The target is a TorF family putative porin from an unclassified Phenylobacterium.

Target sequence: MKLKSPAPPCGLLLALAAGLLPTGVQAQSSRGGLFSSVWLTSDYRYQGVSSSDGNPALQAYVHWWRPDGFYAGLFATQVDFDDPGDTSYELDLYGGKTFDLKDGKTRLTLEAMFTAFPNEHVWGPTYNFVQFKAAARRAEGPWALTAATSFVPEASYGSGEAWRLEGEAAYALRPALTLKAGVGRRWIEHGHDRTYWNLGAVATWKKLSFELRYEDTDLGPAQCGFTDWCDPGLIGTLRVDLPPLM

Starting nanobody, numbered sequentially along the chain: QVQLVESGGGLVQAGGSLRLSCAVSGRTFSSYTMGWFRQAPGKEREFVAGINWDVGITYVADSAKGRFTISRDNAKNSVYLQMDSLKPEDTALYYCAARVTFLETINPDPDAYDYWGQGTQVTVSS

Predicted complex (target, then binder):
């Protein structure tokens, strides 16, 4: 009897961590800001591996932030793990704090995130998990470099402890065009360690943006249950920033 | 509410320098892209320089590259445009603008910006 590998949760989004959500959701400018965005991606990839069975996924962000650097938010996405329970969506709740260093160029971030799959119907451990992240970003002119490390005390579907180390570079080639490249490695107690990388570009026009992104991993077919989820992918994502609600 | 107030404009001879300031009130720069735009009489508003506050990436338009520098001061909640080697064609009303976004990009399209200042006049005499 072979169990399917647990689906990887979202981890490389610009998502800012889970935490307490204000019950008054309509926090106005005097206390912070509220931002929302709707995305459509051709293939939801998590750490290089498809979480939507290679199919398009509708995604949404709602993000609240404070002037002092605290933030909280919600990310929702369609998923498809081809599992017996037909798990179909993921909900990430996050919160954290940013710290701007005196040099005016460096931002540190600490974040916690709870990832849930509310309609999962699994025999055995839950897909849900908690993640803790620390990141540093430094910008010089048109360049930005980010390094991040993450810890998951109990990964999805009982996979044990996981650690991640990630790096990203961004370069503003034109005002409306940014190039991006990323690399990461995950170590996981009960599963396959993976190295993943991506290269892409983001173009903007008014409130729209489009990203074209190549993603790949060092996983082979046997490590993905002979699915095509670990195959290299060329992924398009359309994003729409909604008007500020506050 | 977010309010943007520009200052530092004025009259200067060609080859001179000015430093424009944009003070932001009501919120921090946590998730904003800030841009400087300018509009000469009879012309369309054009992008001059931008900074993504969260990421820190900057970009300066080709017409000002090497002459203008955009910077920020988190403690003063302010964005600056240092303008050196000014030319008569730099004469315009200069606007500061802010866009709320998670995107890392800088956007040259004025329609993408949510908040605008009143403008400060820069006049460069020959």

All structures and binding outcomes described here were computed, and none was measured.

The first step made the mutation F102→L in the binder's CDR3, where phenylalanine had packed against target F35 and H63. Predicted binding was stronger, and this design became the reference. Leucine kept F35 and reached Y61, perhaps fitting this aromatic patch better than a rigid ring, although backbone hydrogen bonds from binder I106 and a salt bridge from D111 were lost.

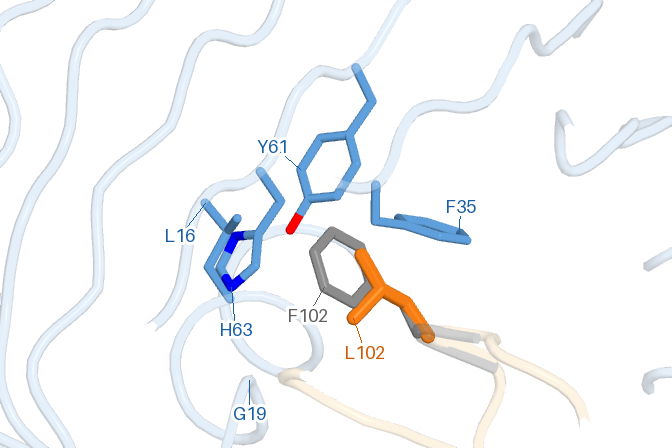
F102→L beside target F35, Y61 and H63, with the old side chain gray, the new one orange and target residues blue. Only one of the repeated predictions is pictured each time, with dashes for its possible hydrogen bonds; the text follows the consensus of the predictions, so the two can differ.

The next step combined D54→F and I57→M in CDR2 with I106→F in CDR3. D54 had formed salt bridges with target R107 and R137, I57 had contacted P142, W143, A144 and A170, and I106 had touched P175. Predicted affinity increased greatly, and all three were carried forward. F54 hydrogen-bonded to R107 through its backbone, M57 extended to Y171 and A172, and F106 added A172 and a backbone hydrogen bond to T204. Broader nonpolar packing may have outweighed the lost charge pairs, though no single mutation could be credited.

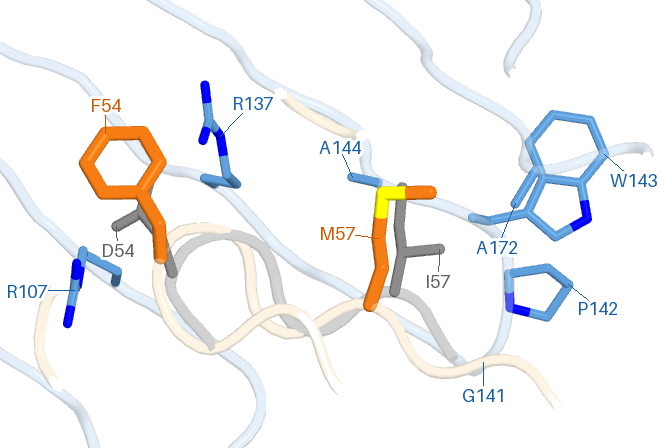
I57→M and D54→F near target R107, R137, P142 and A172.

E104→L replaced a CDR3 glutamate that paired with target R137 and K180, packed on A170 and lay near the like-charged E168. The mutation was predicted to weaken binding and was set aside. Leucine retained only the backbone hydrogen bond to T178, so in this setting the salt bridges apparently went uncompensated.

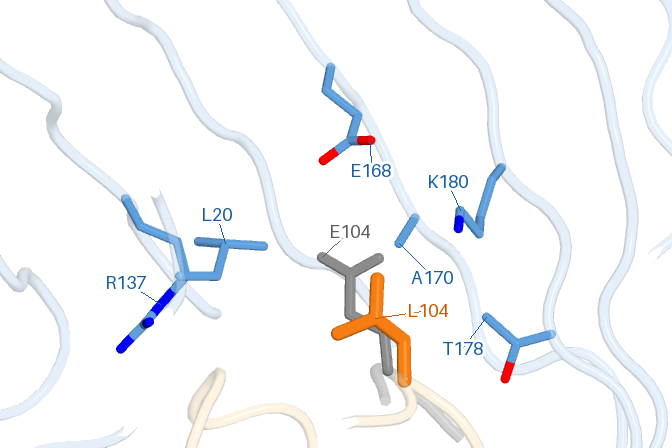
E104→L among target R137, E168, T178 and K180.

V55→I, N107→I and D111→E followed. Binder V55 had rested on target R137, N107 had hydrogen-bonded to the K206 backbone, and D111 had grazed K207. Predicted affinity decreased, leaving the reference unchanged. I55 kept its contact and E111 paired with K206, but I107 made little contact, and its missing hydrogen bond was a plausible cost.

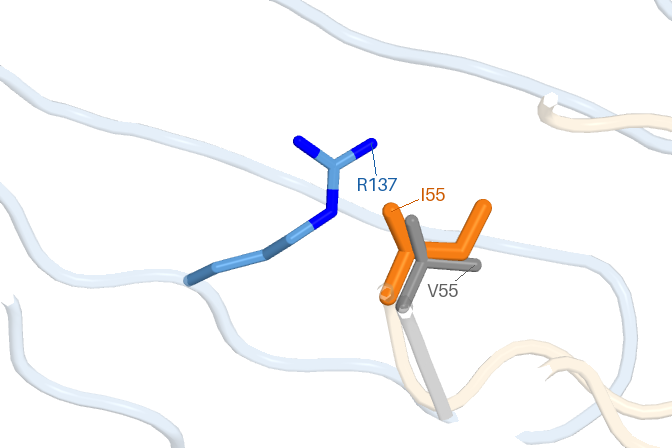
V55→I beside target R137.

In CDR1, S31→A altered a serine lying against target W65. It was predicted to be tolerated, with essentially no change, and was not adopted. Alanine made the same contact, suggesting that the hydroxyl contributed little.

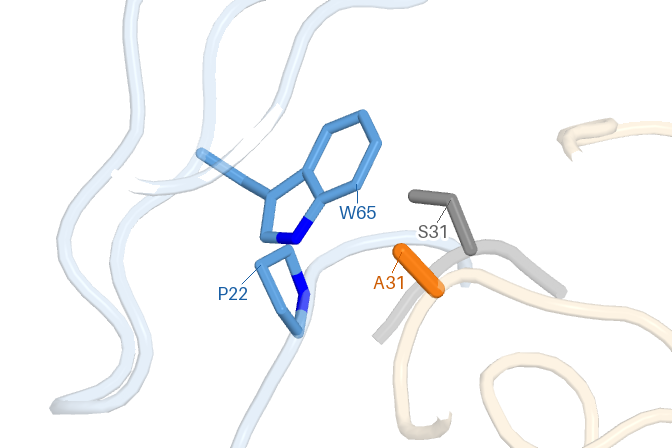
S31→A near target P22 and W65.

S31→K was then tested with Y59→G and L102→I. Besides the serine's contact with target W65, this involved Y59's packing on A172, R174 and P175, and L102's on F35, Y61 and H63. Predicted binding was weaker, and the reference stood. K31 reached P22 and T23 but approached the positive R107, G59 made no lasting contact, and I102 exchanged H63 for W39. Either charge repulsion or the missing tyrosine ring could have contributed.

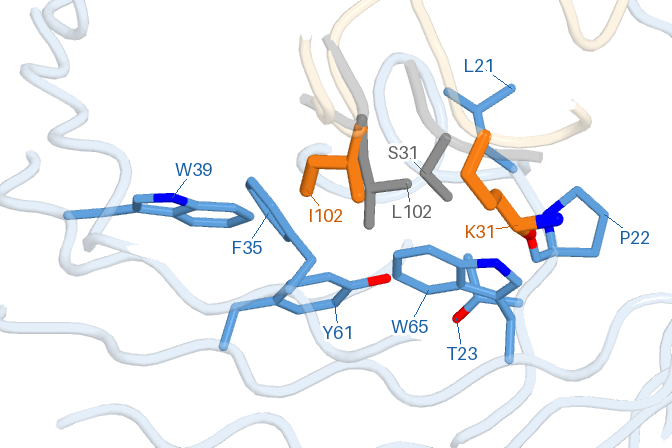
L102→I and S31→K near target P22, F35, Y61 and W65.

Another step joined T28→V, T58→N and Y59→W. Binder T28 had touched target P67, T58 had shared a backbone hydrogen bond with G141, and Y59 had covered A172, R174 and P175. The set was predicted to be highly damaging and was discarded. N58 and W59 preserved their predecessors' contacts, while V28 only brushed W65. Binder R27 and F54 lost hydrogen bonds, but the contacts did not clearly explain so large a decline.

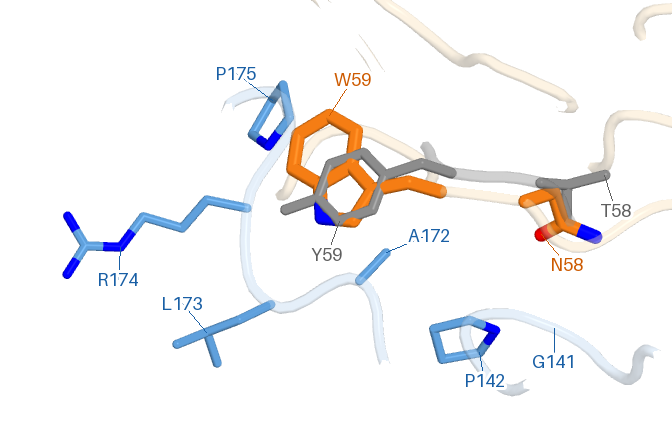
Y59→W and T58→N beside target G141, R174 and P175.

G26→E, M57→L and Y59→F came next. The G26 backbone had bonded to target R31, M57 had spanned P142, A144 and A170 through A172, and Y59 had lain alongside. Predicted affinity fell sharply, and none was retained. F59 kept the tyrosine's contacts, but L57 no longer reached A170 through A172. E26 had no stable partner, and binder R27 left target M246, so losses in both CDR1 and CDR2 may have mattered.

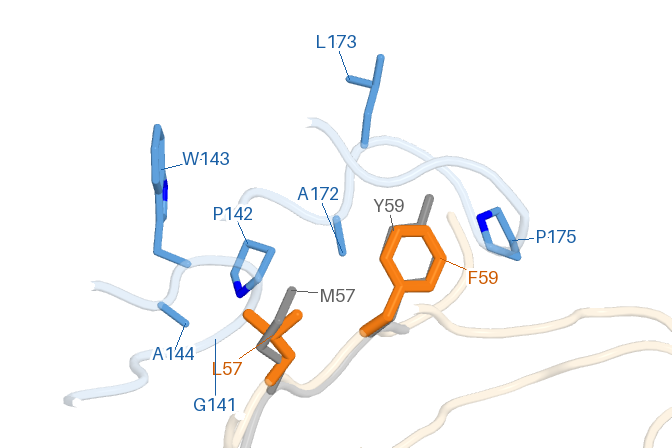
M57→L and Y59→F near target P142, A144, A172 and P175.

G26→E was also paired with L102→E and E104→S, changing the binder's contacts with target R31, the F35 aromatic patch, and R137 and K180, respectively. This was predicted to weaken binding, so the reference was kept. E26 again lacked a steady contact, and S104 offered little in place of the salt bridges. E102 set a charge against F35 and Y61, probably a poor match.

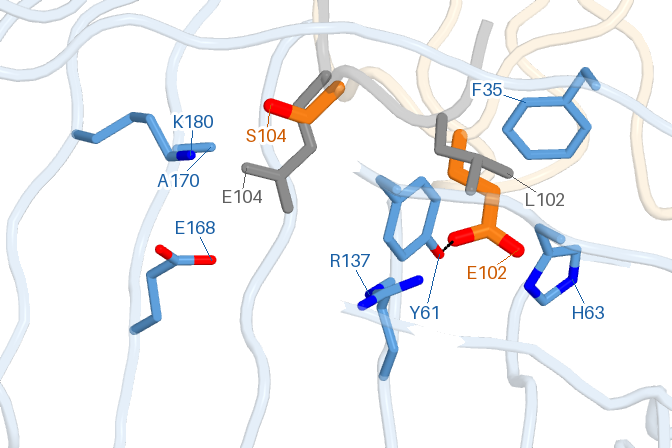
L102→E and E104→S near target F35, Y61, R137 and K180.

L102→N and A112→E changed CDR3 residues that had packed on the target's aromatic patch and K206, respectively. Predicted binding was much weaker, and both were dropped. The binder shifted, with N102 keeping F35 and bonding to R239, and E112 pairing with K207. These polar gains apparently could not offset the loss of packing on Y61 and H63 and of binder R99's salt bridge to target D241.

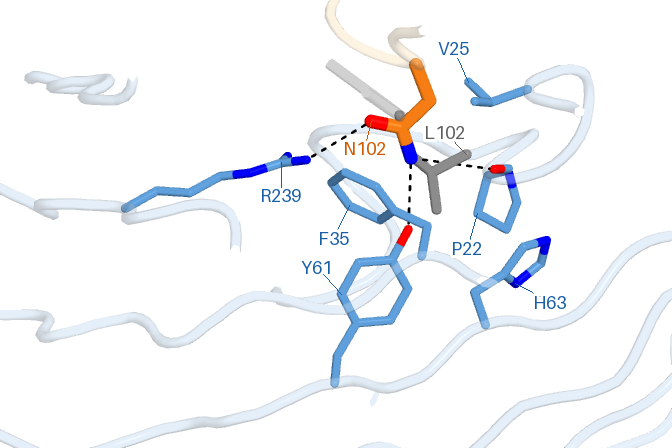
L102→N among target F35, Y61, H63 and R239.

The following step introduced V55→G, M57→R and T101→L. V55 had touched target R137, M57 had filled the surface around A170, and T101 had hydrogen-bonded to D241. The combination was predicted to be severely damaging and was rejected. No reliable binding arrangement emerged, so contacts could not be assessed. A charge on methionine's nonpolar site and a leucine facing D241 were both possible causes.

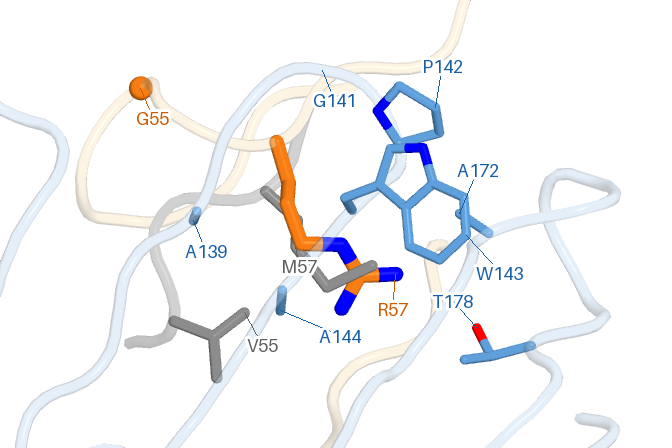
M57→R and V55→G near target P142, A144 and A172.

V55→G and E104→L were then applied together, removing the valine's packing on target R137 and the glutamate's salt bridges to R137 and K180. Predicted affinity increased, and the pair entered the reference. G55 made almost no contact, but L104 now packed on R137, and binder F54 settled against R107, R137 and A139. Since E104→L alone had been unfavorable, removing the valine probably made room for this packing.

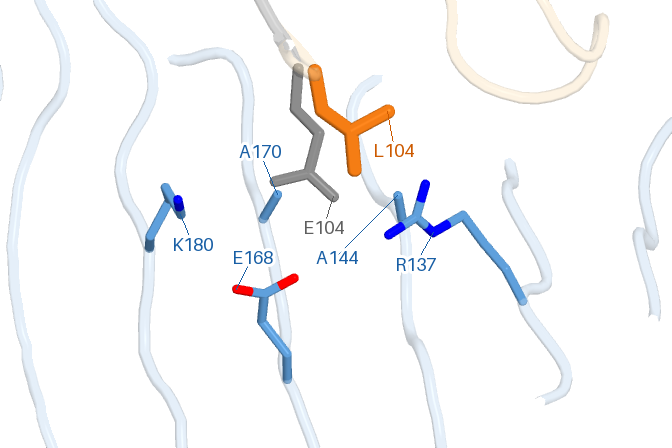
E104→L near target R137, A170 and K180.

S31→L, D109→Q and D111→E were tested on this background. S31 had packed on and hydrogen-bonded to target W65, D109 had contacted K206, and D111 had skimmed K206 and K207. The mutations were predicted to strengthen binding and were kept. L31 lay on W65, Q109 packed on W205 and bonded to the K206 backbone, and E111 packed on K206, while binder T28 gained a backbone hydrogen bond to W65. Longer side chains may have reached these surfaces better, though their contributions were not separated.

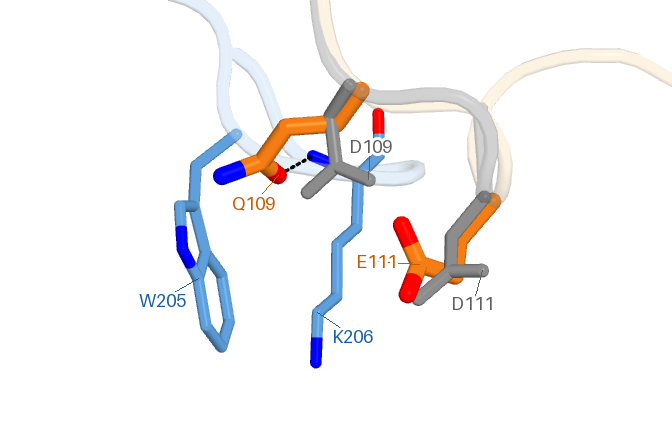
D109→Q and D111→E beside target W205 and K206.

L31→A and A112→S altered residues resting on target W65 and K206, respectively. Predicted binding was weaker, and neither was adopted. Both contacts persisted, although binder T28 lost target G33. Alanine may have covered less of the tryptophan, but the contacts left the cause unclear.

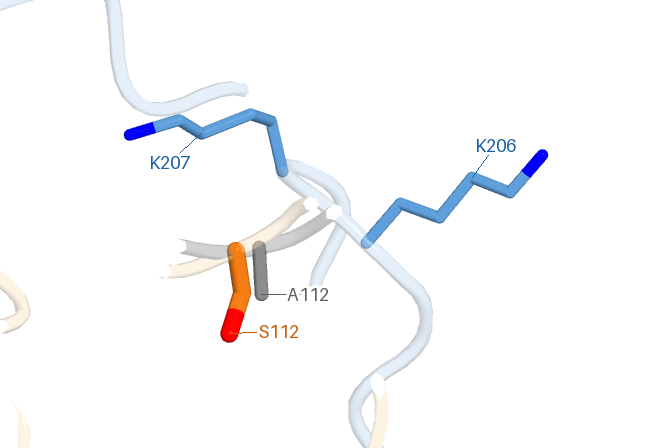
A112→S beside target K206 and K207.

M57→S, Q109→I and D114→F were combined next. M57 had packed on target P142 and A170 through A172, Q109 had engaged W205 and K206, and D114 had paired with K207 and touched P244. Predicted affinity decreased steeply, and the reference remained. The binder could not be placed with confidence, plausibly because packing, a hydrogen bond and a salt bridge were removed at once.

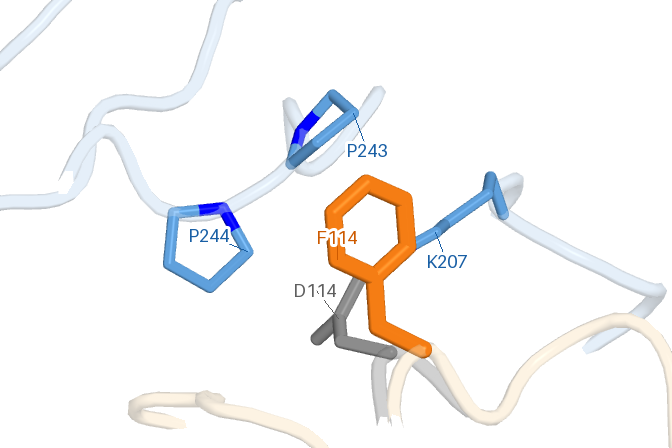
D114→F, laid onto the earlier design's pose, near target K207, P243 and P244.

F106→W enlarged a CDR3 ring that had packed on target A172 while its backbone bonded to T204. This mutation was predicted to be very damaging and was not kept. W106 retained the T204 bond and gained packing and a backbone hydrogen bond at P175, but it left A172, and binder L104 lost A170. The indole was probably too bulky to sit where phenylalanine had.

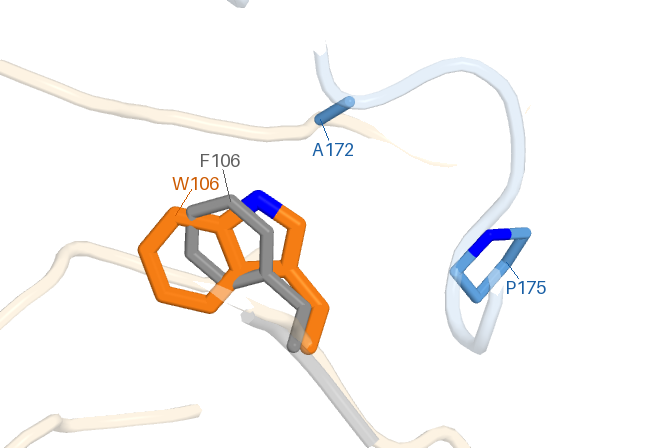
F106→W beside target A172 and P175.

L104→K replaced a leucine that packed on target R137 and A170 and bonded to T178 through its backbone. Predicted binding was weaker, so leucine stayed. Lysine formed a hydrogen bond to T146 and a salt bridge with E168, but gave up the leucine's contacts and may have been disfavored near the positive R137.

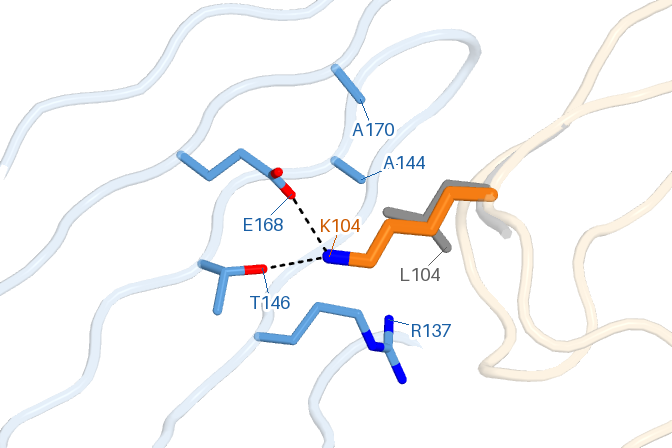
L104→K among target R137, T146, E168 and A170.

The best design overall carried S31→L, D54→F, V55→G, I57→M, F102→L, E104→L, I106→F, D109→Q and D111→E. Its modelled interface was confident, and its predicted binding was much stronger than that of the starting nanobody.

Final sequence: QVQLVESGGGLVQAGGSLRLSCAVSGRTFSLYTMGWFRQAPGKEREFVAGINWFGGMTYVADSAKGRFTISRDNAKNSVYLQMDSLKPEDTALYYCAARVTLLLTFNPQPEAYDYWGQGTQVTVSS

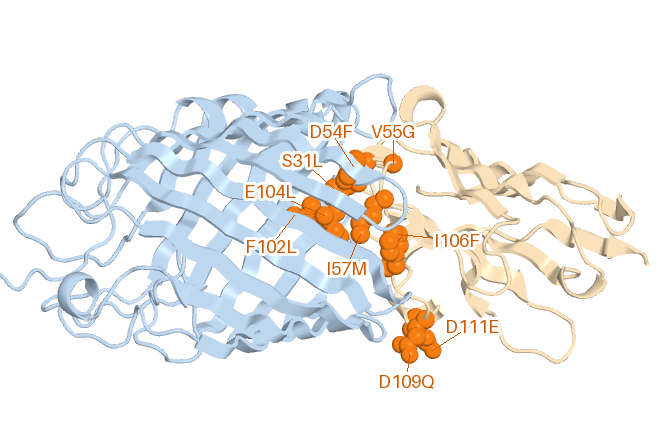
The final complex, with the target pale blue, the binder pale orange and side chains that differ from the start as orange spheres.

Taken together, the predictions favored nonpolar side chains of well-matched size in CDR2 and CDR3. The clearest preferences were leucine at binder position 102, against target F35, Y61 and H63, and phenylalanine rather than tryptophan at 106, against A172. Leucine at 104, on R137 and A170, was favored only alongside glycine at 55, with F54 packing nearby.

Evidence from combined mutations also supported methionine at 57 and tyrosine at 59 along target A170 to P175, and leucine at 31 on W65. The favored designs kept polar partners elsewhere: binder T101 for target D241, N107 and Q109 for the K206 backbone, and D114 for K207. The predictions argued against polar residues at 102, lysine at 104, extra bulk at 106, and trading established packing for a new salt bridge.